Mutational analysis of a minibinder against a RuvC-like resolvase

The target was a RuvC-like resolvase, or possibly one domain of it, with this sequence: MPLKPVELITEPTYTAMRFDGTVGSATDVAWAVQAGLASRLLVRADIEAFQEGNNAPEWRMTLRRPDDVEVEIYAGYWIVAWSTGLIEGYDDASYRAKFTLPEGEE

The 84-residue minibinder began with this sequence: MKKREHPYNPEEGGVEKDFEKIVEEVFEEYKKNPMSEEEAKKKLRKKLREFSAENYQPEYEFPLGFFINGYISLLEKKIKNANQ

Predicted starting complex, target first:
């Protein structure tokens, strides 16, 4: 049987949030991460800091999916969740090339 | 001591201000005393957990735990840089 074209019965939808690198933004992300862990869309989540000289620390998050893929989220990155449960990370340029901005973002 | 309503509240001092202060205290103690990196990290984790329980509402337990891991990594980097 050759490959034949098919279509999805239900199109996936997406939600997204931006991590701006601040503690306040990280708090919002932490709530989303908690939901992802509870629903088993994520199996682990970590955050780490790094600091140059006397600058404020910058934050990087690492999200581990059940398929063992790690998603790294830096300041300015977007976290995108599919309606199917898949979690992805995009830098800002890649996000804007692929998705619309959420309401209230510019 | 009055518990804070939110970990990130500029008017009451955000968690970063409190946690950075505690990190600096533990790092200074590490520099002045015979203490392994692992002992310093354990001490920091305990202090941050105790501080969080005393100063923030229970509903923020997960976000604060998440940040504690980040500040452990900050101490680790400070120690490694100091030992170069």
């Amino acid at each position: 049987m050759p490959l034949k074209p098919v279509e999805l019965i239900t199109e996936p939808t997406y939600t997204a949030m931006r991590f701006d690198g601040t503690v306040g933004s990280a708090t919002d992300v932490a709530w989303a991460v908690q939901a992802g862990l509870a629903s088993r869309l994520l199996v682990r989540a970590d955050i780490e800091a790094f600091q140059e000289g006397n600058n404020a620390p910058e934050w990087r998050m690492t999200l581990r999916r059940p398929d063992d893929v790690e998603v790294e989220i830096y300041a300015g990155y977007w976290i995108v969740a599919w309606s199917t449960g898949l979690i992805e990370g995009y830098d800002d340029a890649s996000y804007r090339a692929k998705f619309t901005l959420p309401e209230g973002e510019e | 001591m009055k518990k804070r309503e939110h970990p990130y509240n500029p008017e009451e001092g955000g968690v970063e201000k409190d946690f950075e202060k505690i990190v600096e205290e533990v790092f200074e103690e590490y520099k002045k005393n015979p203490m392994s990196e692992e002992e310093a990290k354990k001490k920091l984790r305990k202090k941050l957990r105790e501080f969080s329980a005393e100063n923030y509402q229970p509903e923020y337990e997960f976000p604060l735990g998440f940040f504690i891991n980040g500040y452990i990594s900050l101490l680790e980097k400070k120690i490694k840089n100091a030992n170069q």

The target site combined a helical side, including Val23, Ala26, Ala30, Trp31, Val33, Gln34 and Leu37, with strand residues Ala45 to Ala49, Trp59 and Met61 and loop residues Gln51 and Pro57. All structures and binding outcomes were predicted computationally, and none was measured. Each variant was compared with the best design up to that point, called the parent sequence.

The first variant carried Phe67→Leu in binder helix 3. The starting design could not be placed reliably on the target, so Phe67 had no assignable contacts. The predicted call was better. Leu67 packed against target Val23 and Ala26, where a smaller aliphatic side chain probably fitted more easily than a ring. The mutation was kept.

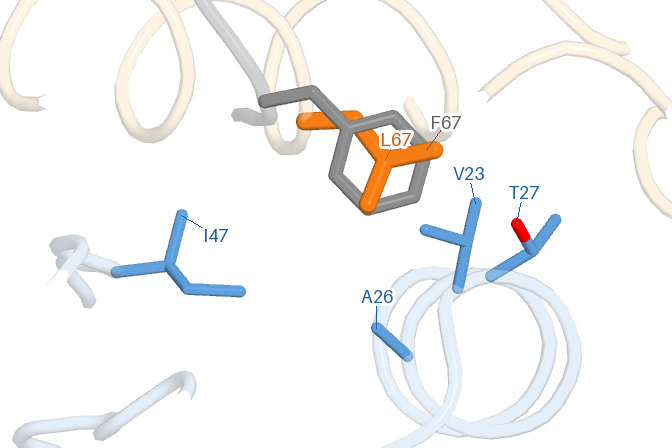
Phe67→Leu beside target Val23, Ala26, Thr27 and Ile47, with the old side chain gray, the new one orange and target residues blue. Here and below, any dashes link polar atoms that lie close in one sampled model; some don't hold up in repeat predictions, and the text doesn't count them.

Glu59→Gln + Phe62→Met changed two helix 3 residues, the first grazing target Trp31 and the second resting on target Val33, Gln34 and Leu37. For this binder, the pair was predicted to hinder binding. The complex could no longer be modelled with confidence, possibly because flexible methionine replaced an anchoring ring.

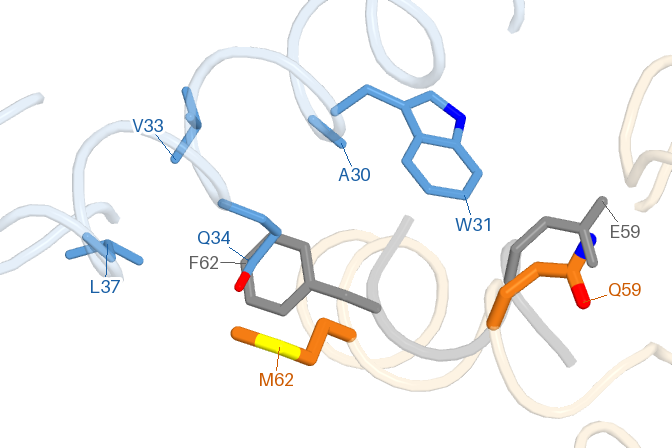
Glu59→Gln + Phe62→Met with target Ala30, Trp31, Val33, Gln34 and Leu37.

Glu59→Gln alone altered just the residue at the edge of target Trp31. Computed binding stayed put. Gln59 packed more fully on that tryptophan but was not retained. Its neutrality pointed to Met62 as the likely liability in the preceding pair.

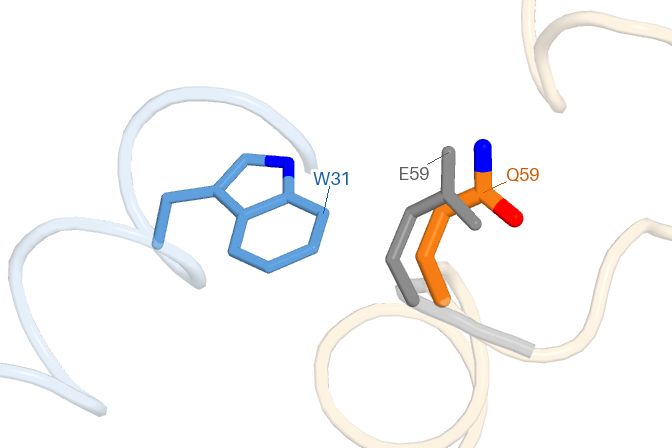
Glu59→Gln beside target Trp31.

Glu16→Asp + Lys77→Leu replaced a helix 1 residue lying against target Val23 and a helix 3 residue lying against target Phe50. So edited, the binder was expected to bind far more strongly. Asp16 stayed on Val23, Leu77 packed on target Gln51 and Pro57, and binder Asn81 gained a hydrogen bond to Gln51. Leucine plausibly suited the nonpolar proline ring better than a charged lysine, although neither mutation was tested alone. Both were carried forward.

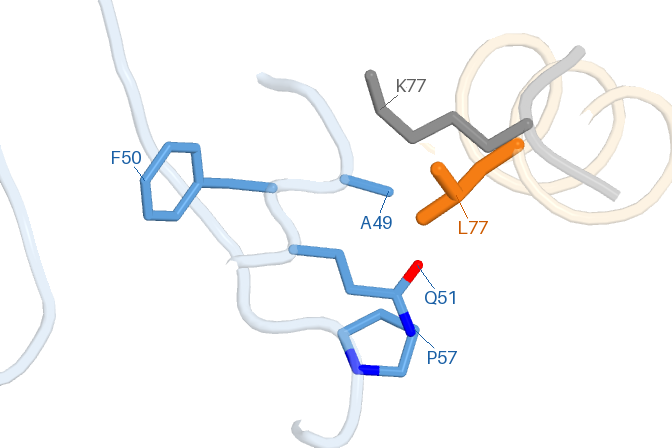
Lys77→Leu with target Ala49, Phe50, Gln51 and Pro57.

Tyr8→Gln + Leu74→Ile altered a loop tyrosine touching target Gly24 and a helix 3 leucine touching target Ala49 and Pro57. This variant was modelled as a far weaker binder than the parent sequence. Gln8 made no stable contact and Ile74 traded Pro57 for target Trp59, while binder Ser73 and Leu77 picked up Ala49. Either the lost ring or β-branching within the helix could have been responsible.

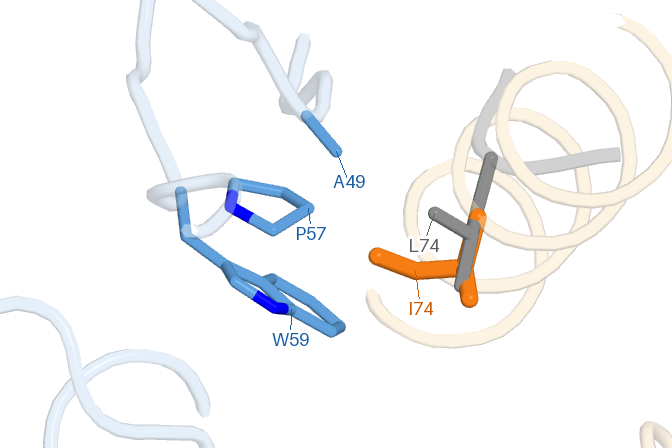
Leu74→Ile with target Ala49, Pro57 and Trp59.

Leu67→Val + Tyr71→Gln affected helix 3 side chains seated on target Val23 and Trp59, respectively. The pair was a large predicted loss for binding. Val67 still reached Val23, but Gln71 only brushed Val23 and Trp59. Lost aromatic packing was a likely cause, though the shorter valine may have contributed.

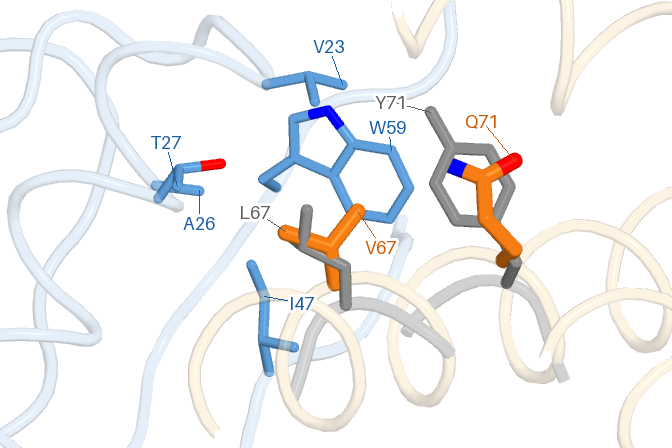
Leu67→Val + Tyr71→Gln with target Val23, Ala26, Thr27, Ile47 and Trp59.

Asn69→Leu replaced a helix 3 residue in marginal contact with target Ile47. The computed call was worse. Leu69 merely skimmed target Ala45, Asp46 and Ile47, so the added hydrophobic surface probably found little to bury against.

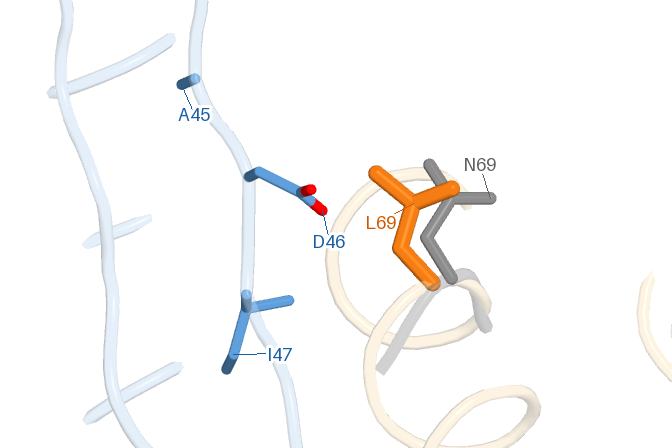
Asn69→Leu beside target Ala45, Asp46 and Ile47.

Glu11→Ser + Asn69→Leu combined the same mutation near target Ile47 with one at a loop position lacking stable target contact. For this binder, the combination was predicted to help binding. Ser11 remained unengaged and Leu69 peripheral, but binder Leu67 added packing on target Ala26, and binder Gly70 formed a backbone-to-backbone hydrogen bond with Ile47. Since Leu69 alone had been unfavorable, Ser11 appeared to make the difference, perhaps indirectly through loop shape or charge. Both mutations entered the parent sequence.

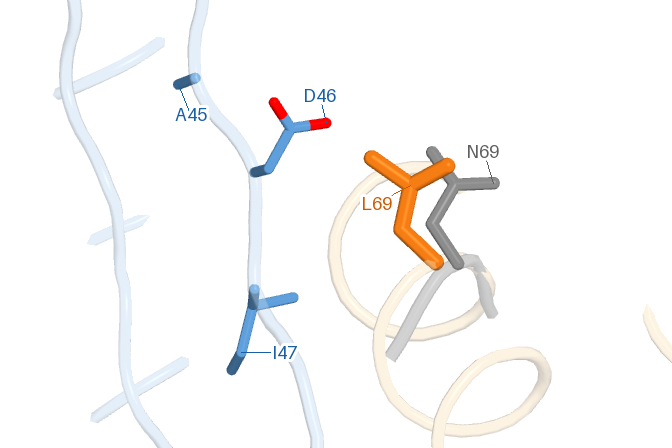
Asn69→Leu in the double variant, beside target Ala45, Asp46 and Ile47.

Leu77→Asn + Asn81→Tyr changed the end of helix 3, where the leucine packed on target Gln51 and Pro57 and the asparagine hydrogen-bonded to Gln51. Predicted binding went down sharply. Asn77 bonded to the target Ala49 backbone and met target Phe50, whereas Tyr81 found no lasting partner. Some packing appeared elsewhere, but binder Phe62 left target Ala30 and the Gly70 backbone bond vanished. The new contacts apparently could not replace the hold on the target loop.

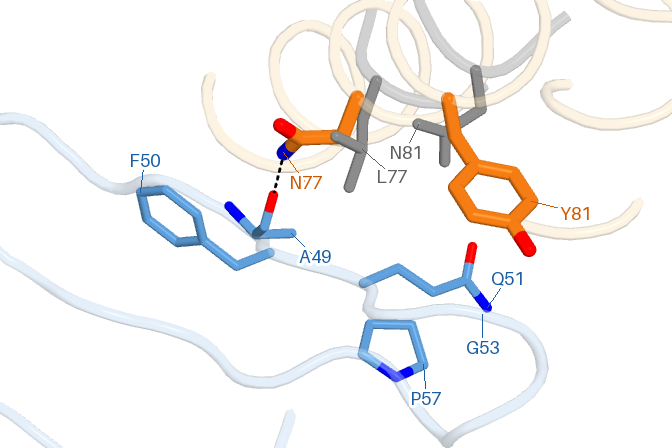
Leu77→Asn + Asn81→Tyr with target Ala49, Phe50, Gln51 and Pro57.

Tyr8→Phe + Tyr71→Ala replaced the loop tyrosine, by then without a steady contact, and the tyrosine lying on target Trp59. With these mutations, the binder was expected to bind far less strongly. Phe8 reached target Thr27, but Ala71 scarcely met Trp59 and binder Gly70 lost its backbone bond. This again suggested that Trp59 needed a large partner.

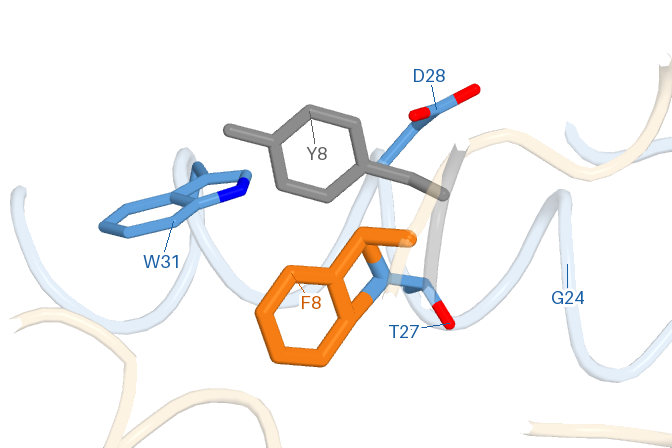
Tyr8→Phe with target Gly24, Thr27, Asp28 and Trp31.

Glu59→Arg + Tyr60→Asn altered two helix 3 neighbors of target Trp31, the glutamate touching it lightly and the tyrosine packing against it. The variant was computed to be a much weaker binder than the parent sequence. Arg59 made no stable contact, while Asn60 remained on Trp31. A small amide may have covered the indole less well than a ring, although the charge reversal could also have mattered.

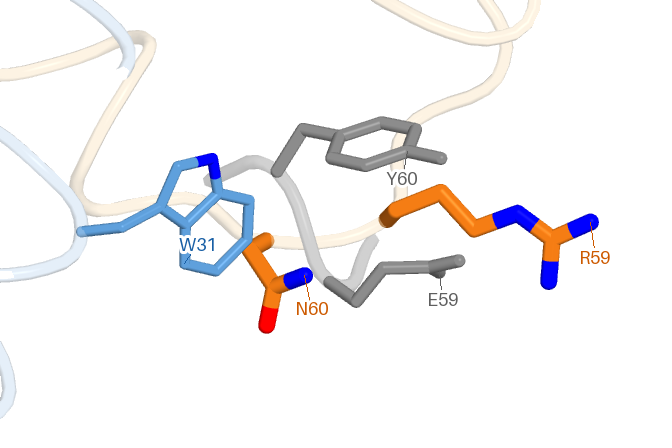
Glu59→Arg + Tyr60→Asn beside target Trp31.

Glu59→Asp + Leu67→Lys changed the glutamate bordering target Trp31 and the leucine on target Val23 and Ala26. Together they were a large loss for modelled binding. Asp59 disengaged, Lys67 only grazed target Val23 and Thr27, and binder Leu74 lost target Pro57. A charged side chain was probably ill suited to the nonpolar patch.

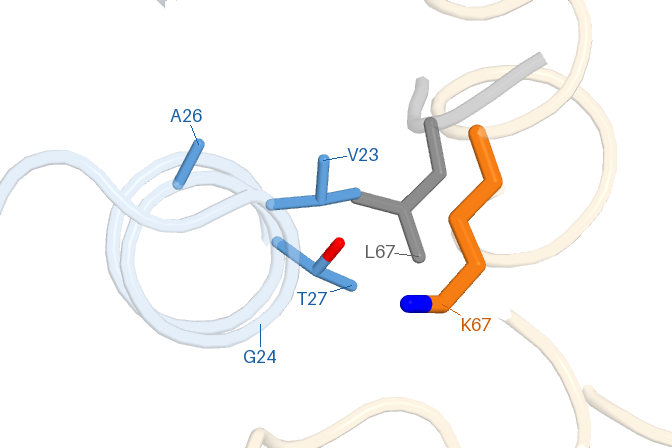
Leu67→Lys with target Val23, Gly24, Ala26 and Thr27.

Glu59→Asp + Gly70→Ala paired the same shortening near target Trp31 with an added methyl group where the binder backbone bonded to target Ile47. The predicted call was worse. Asp59 again lacked a stable contact, and Ala70 packed on Ile47 and made a backbone hydrogen bond to target Trp59. The binder shifted, bringing helix 1 onto target Thr27 and away from Val23, and taking its Tyr60 off Trp31. Glycine may have permitted a close approach that even alanine disturbed.

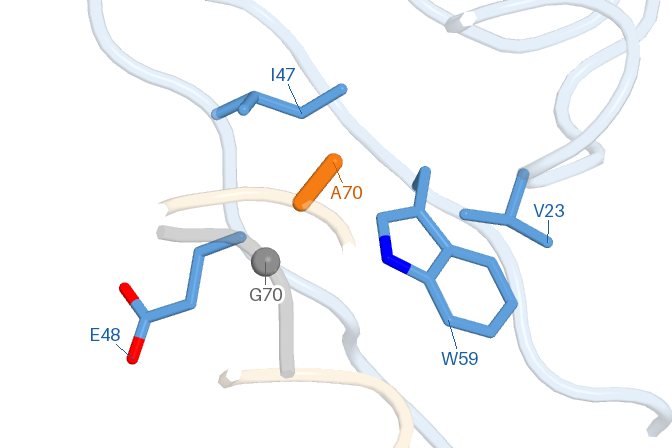
Gly70→Ala with target Val23, Ile47, Glu48 and Trp59.

Pro58→Asp + Glu59→Asp lay early in helix 3, where the proline had no regular target partner and the glutamate skirted target Trp31. For this binder, the pair was expected to hinder binding. Contacts were essentially unchanged and did not explain the result.

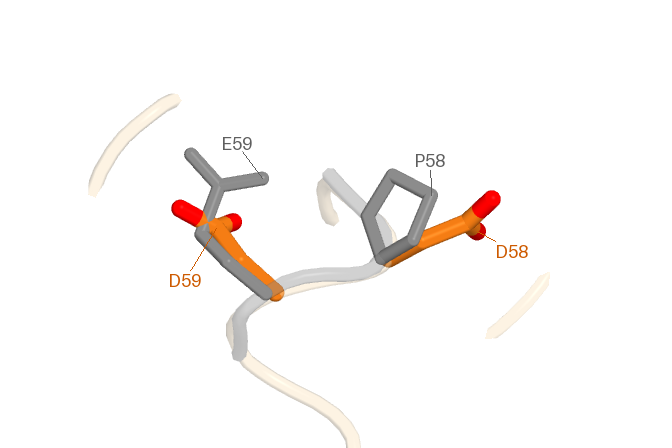
Pro58→Asp + Glu59→Asp, with no target residue close enough to be drawn.

Tyr8→Phe + Phe62→Trp altered the unengaged loop tyrosine and the ring seated among target Ala30, Val33, Gln34 and Leu37. Computed binding went down steeply. Phe8 met target Thr27, but Trp62 lacked the Ala30 contact, binder Leu67 left target Val23, and the Gly70 backbone bond was lost. The indole may have been too bulky, though its effect was not isolated.

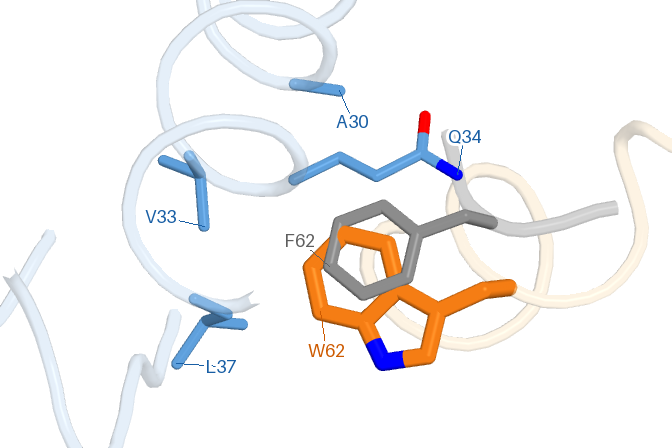
Phe62→Trp with target Ala30, Val33, Gln34 and Leu37.

Phe62→His changed only the ring on that same helical patch of the target. So edited, the binder was predicted to bind far less strongly. His62 kept target Val33 and Gln34 but lost Ala30 and Leu37, and binder Leu67 came off target Val23. The smaller, more polar ring probably matched this largely hydrophobic surface poorly.

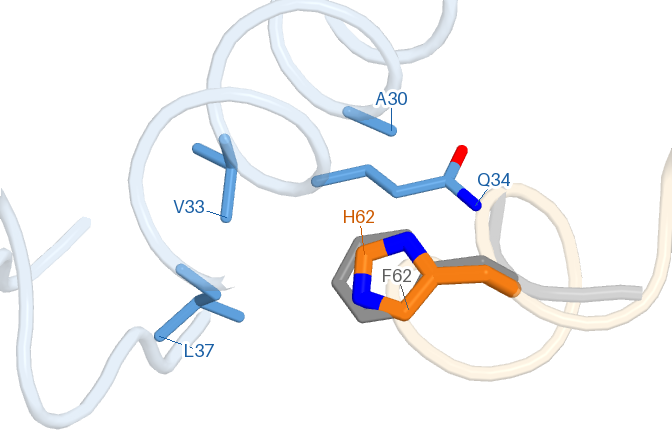
Phe62→His with target Ala30, Val33, Gln34 and Leu37.

Phe66→Ile replaced a helix 3 ring spanning target Ala30, Ala45, Asp46, Ile47 and Met61. This variant was modelled as a far weaker binder than the parent sequence. Ile66 touched only target Ala30, Val33 and Ile47. Binder Leu67 gained target Thr27, but binder Phe62 lost Ala30 and Gly70 lost its backbone bond. Isoleucine apparently lacked the reach to bridge the target helix and strands as fully.

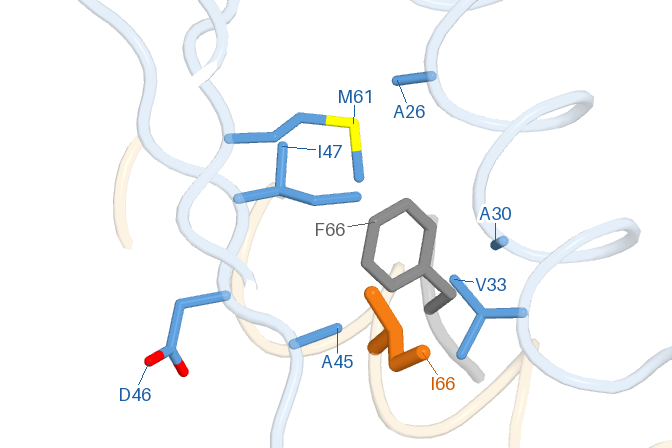
Phe66→Ile with target Ala30, Val33, Ala45, Asp46, Ile47 and Met61.

The best design overall carried Glu11→Ser + Glu16→Asp + Phe67→Leu + Asn69→Leu + Lys77→Leu. It had a confidently modelled interface and was predicted to bind far better than the starting design. Its sequence was: MKKREHPYNPSEGGVDKDFEKIVEEVFEEYKKNPMSEEEAKKKLRKKLREFSAENYQPEYEFPLGFLILGYISLLELKIKNANQ

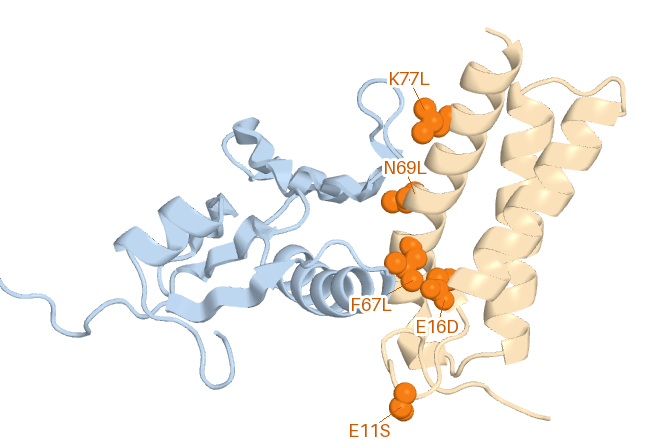
The final complex, with the target pale blue, the binder pale orange and side chains differing from the start shown as orange spheres.

The predictions favored an interface carried by binder helix 3. The clearest preferences were phenylalanine at position 62 against the target helix, phenylalanine at 66 between helix and strands, and leucine at 67 on target Val23 and Ala26. Paired mutations also supported aromatic residues at 60 and 71 against target Trp31 and Trp59, glycine at 70 beside the target Ile47 backbone, leucines at 74 and 77 around target Pro57, and a hydrogen-bonding asparagine at 81 for target Gln51. Outside that helix, binder Asp16 rested on target Val23, and Ser11 seemed to help without a direct contact. The predictions disfavored resizing the central rings or making position 62 polar and, less certainly, charge at 67, a polar residue at 77 or added bulk at 70.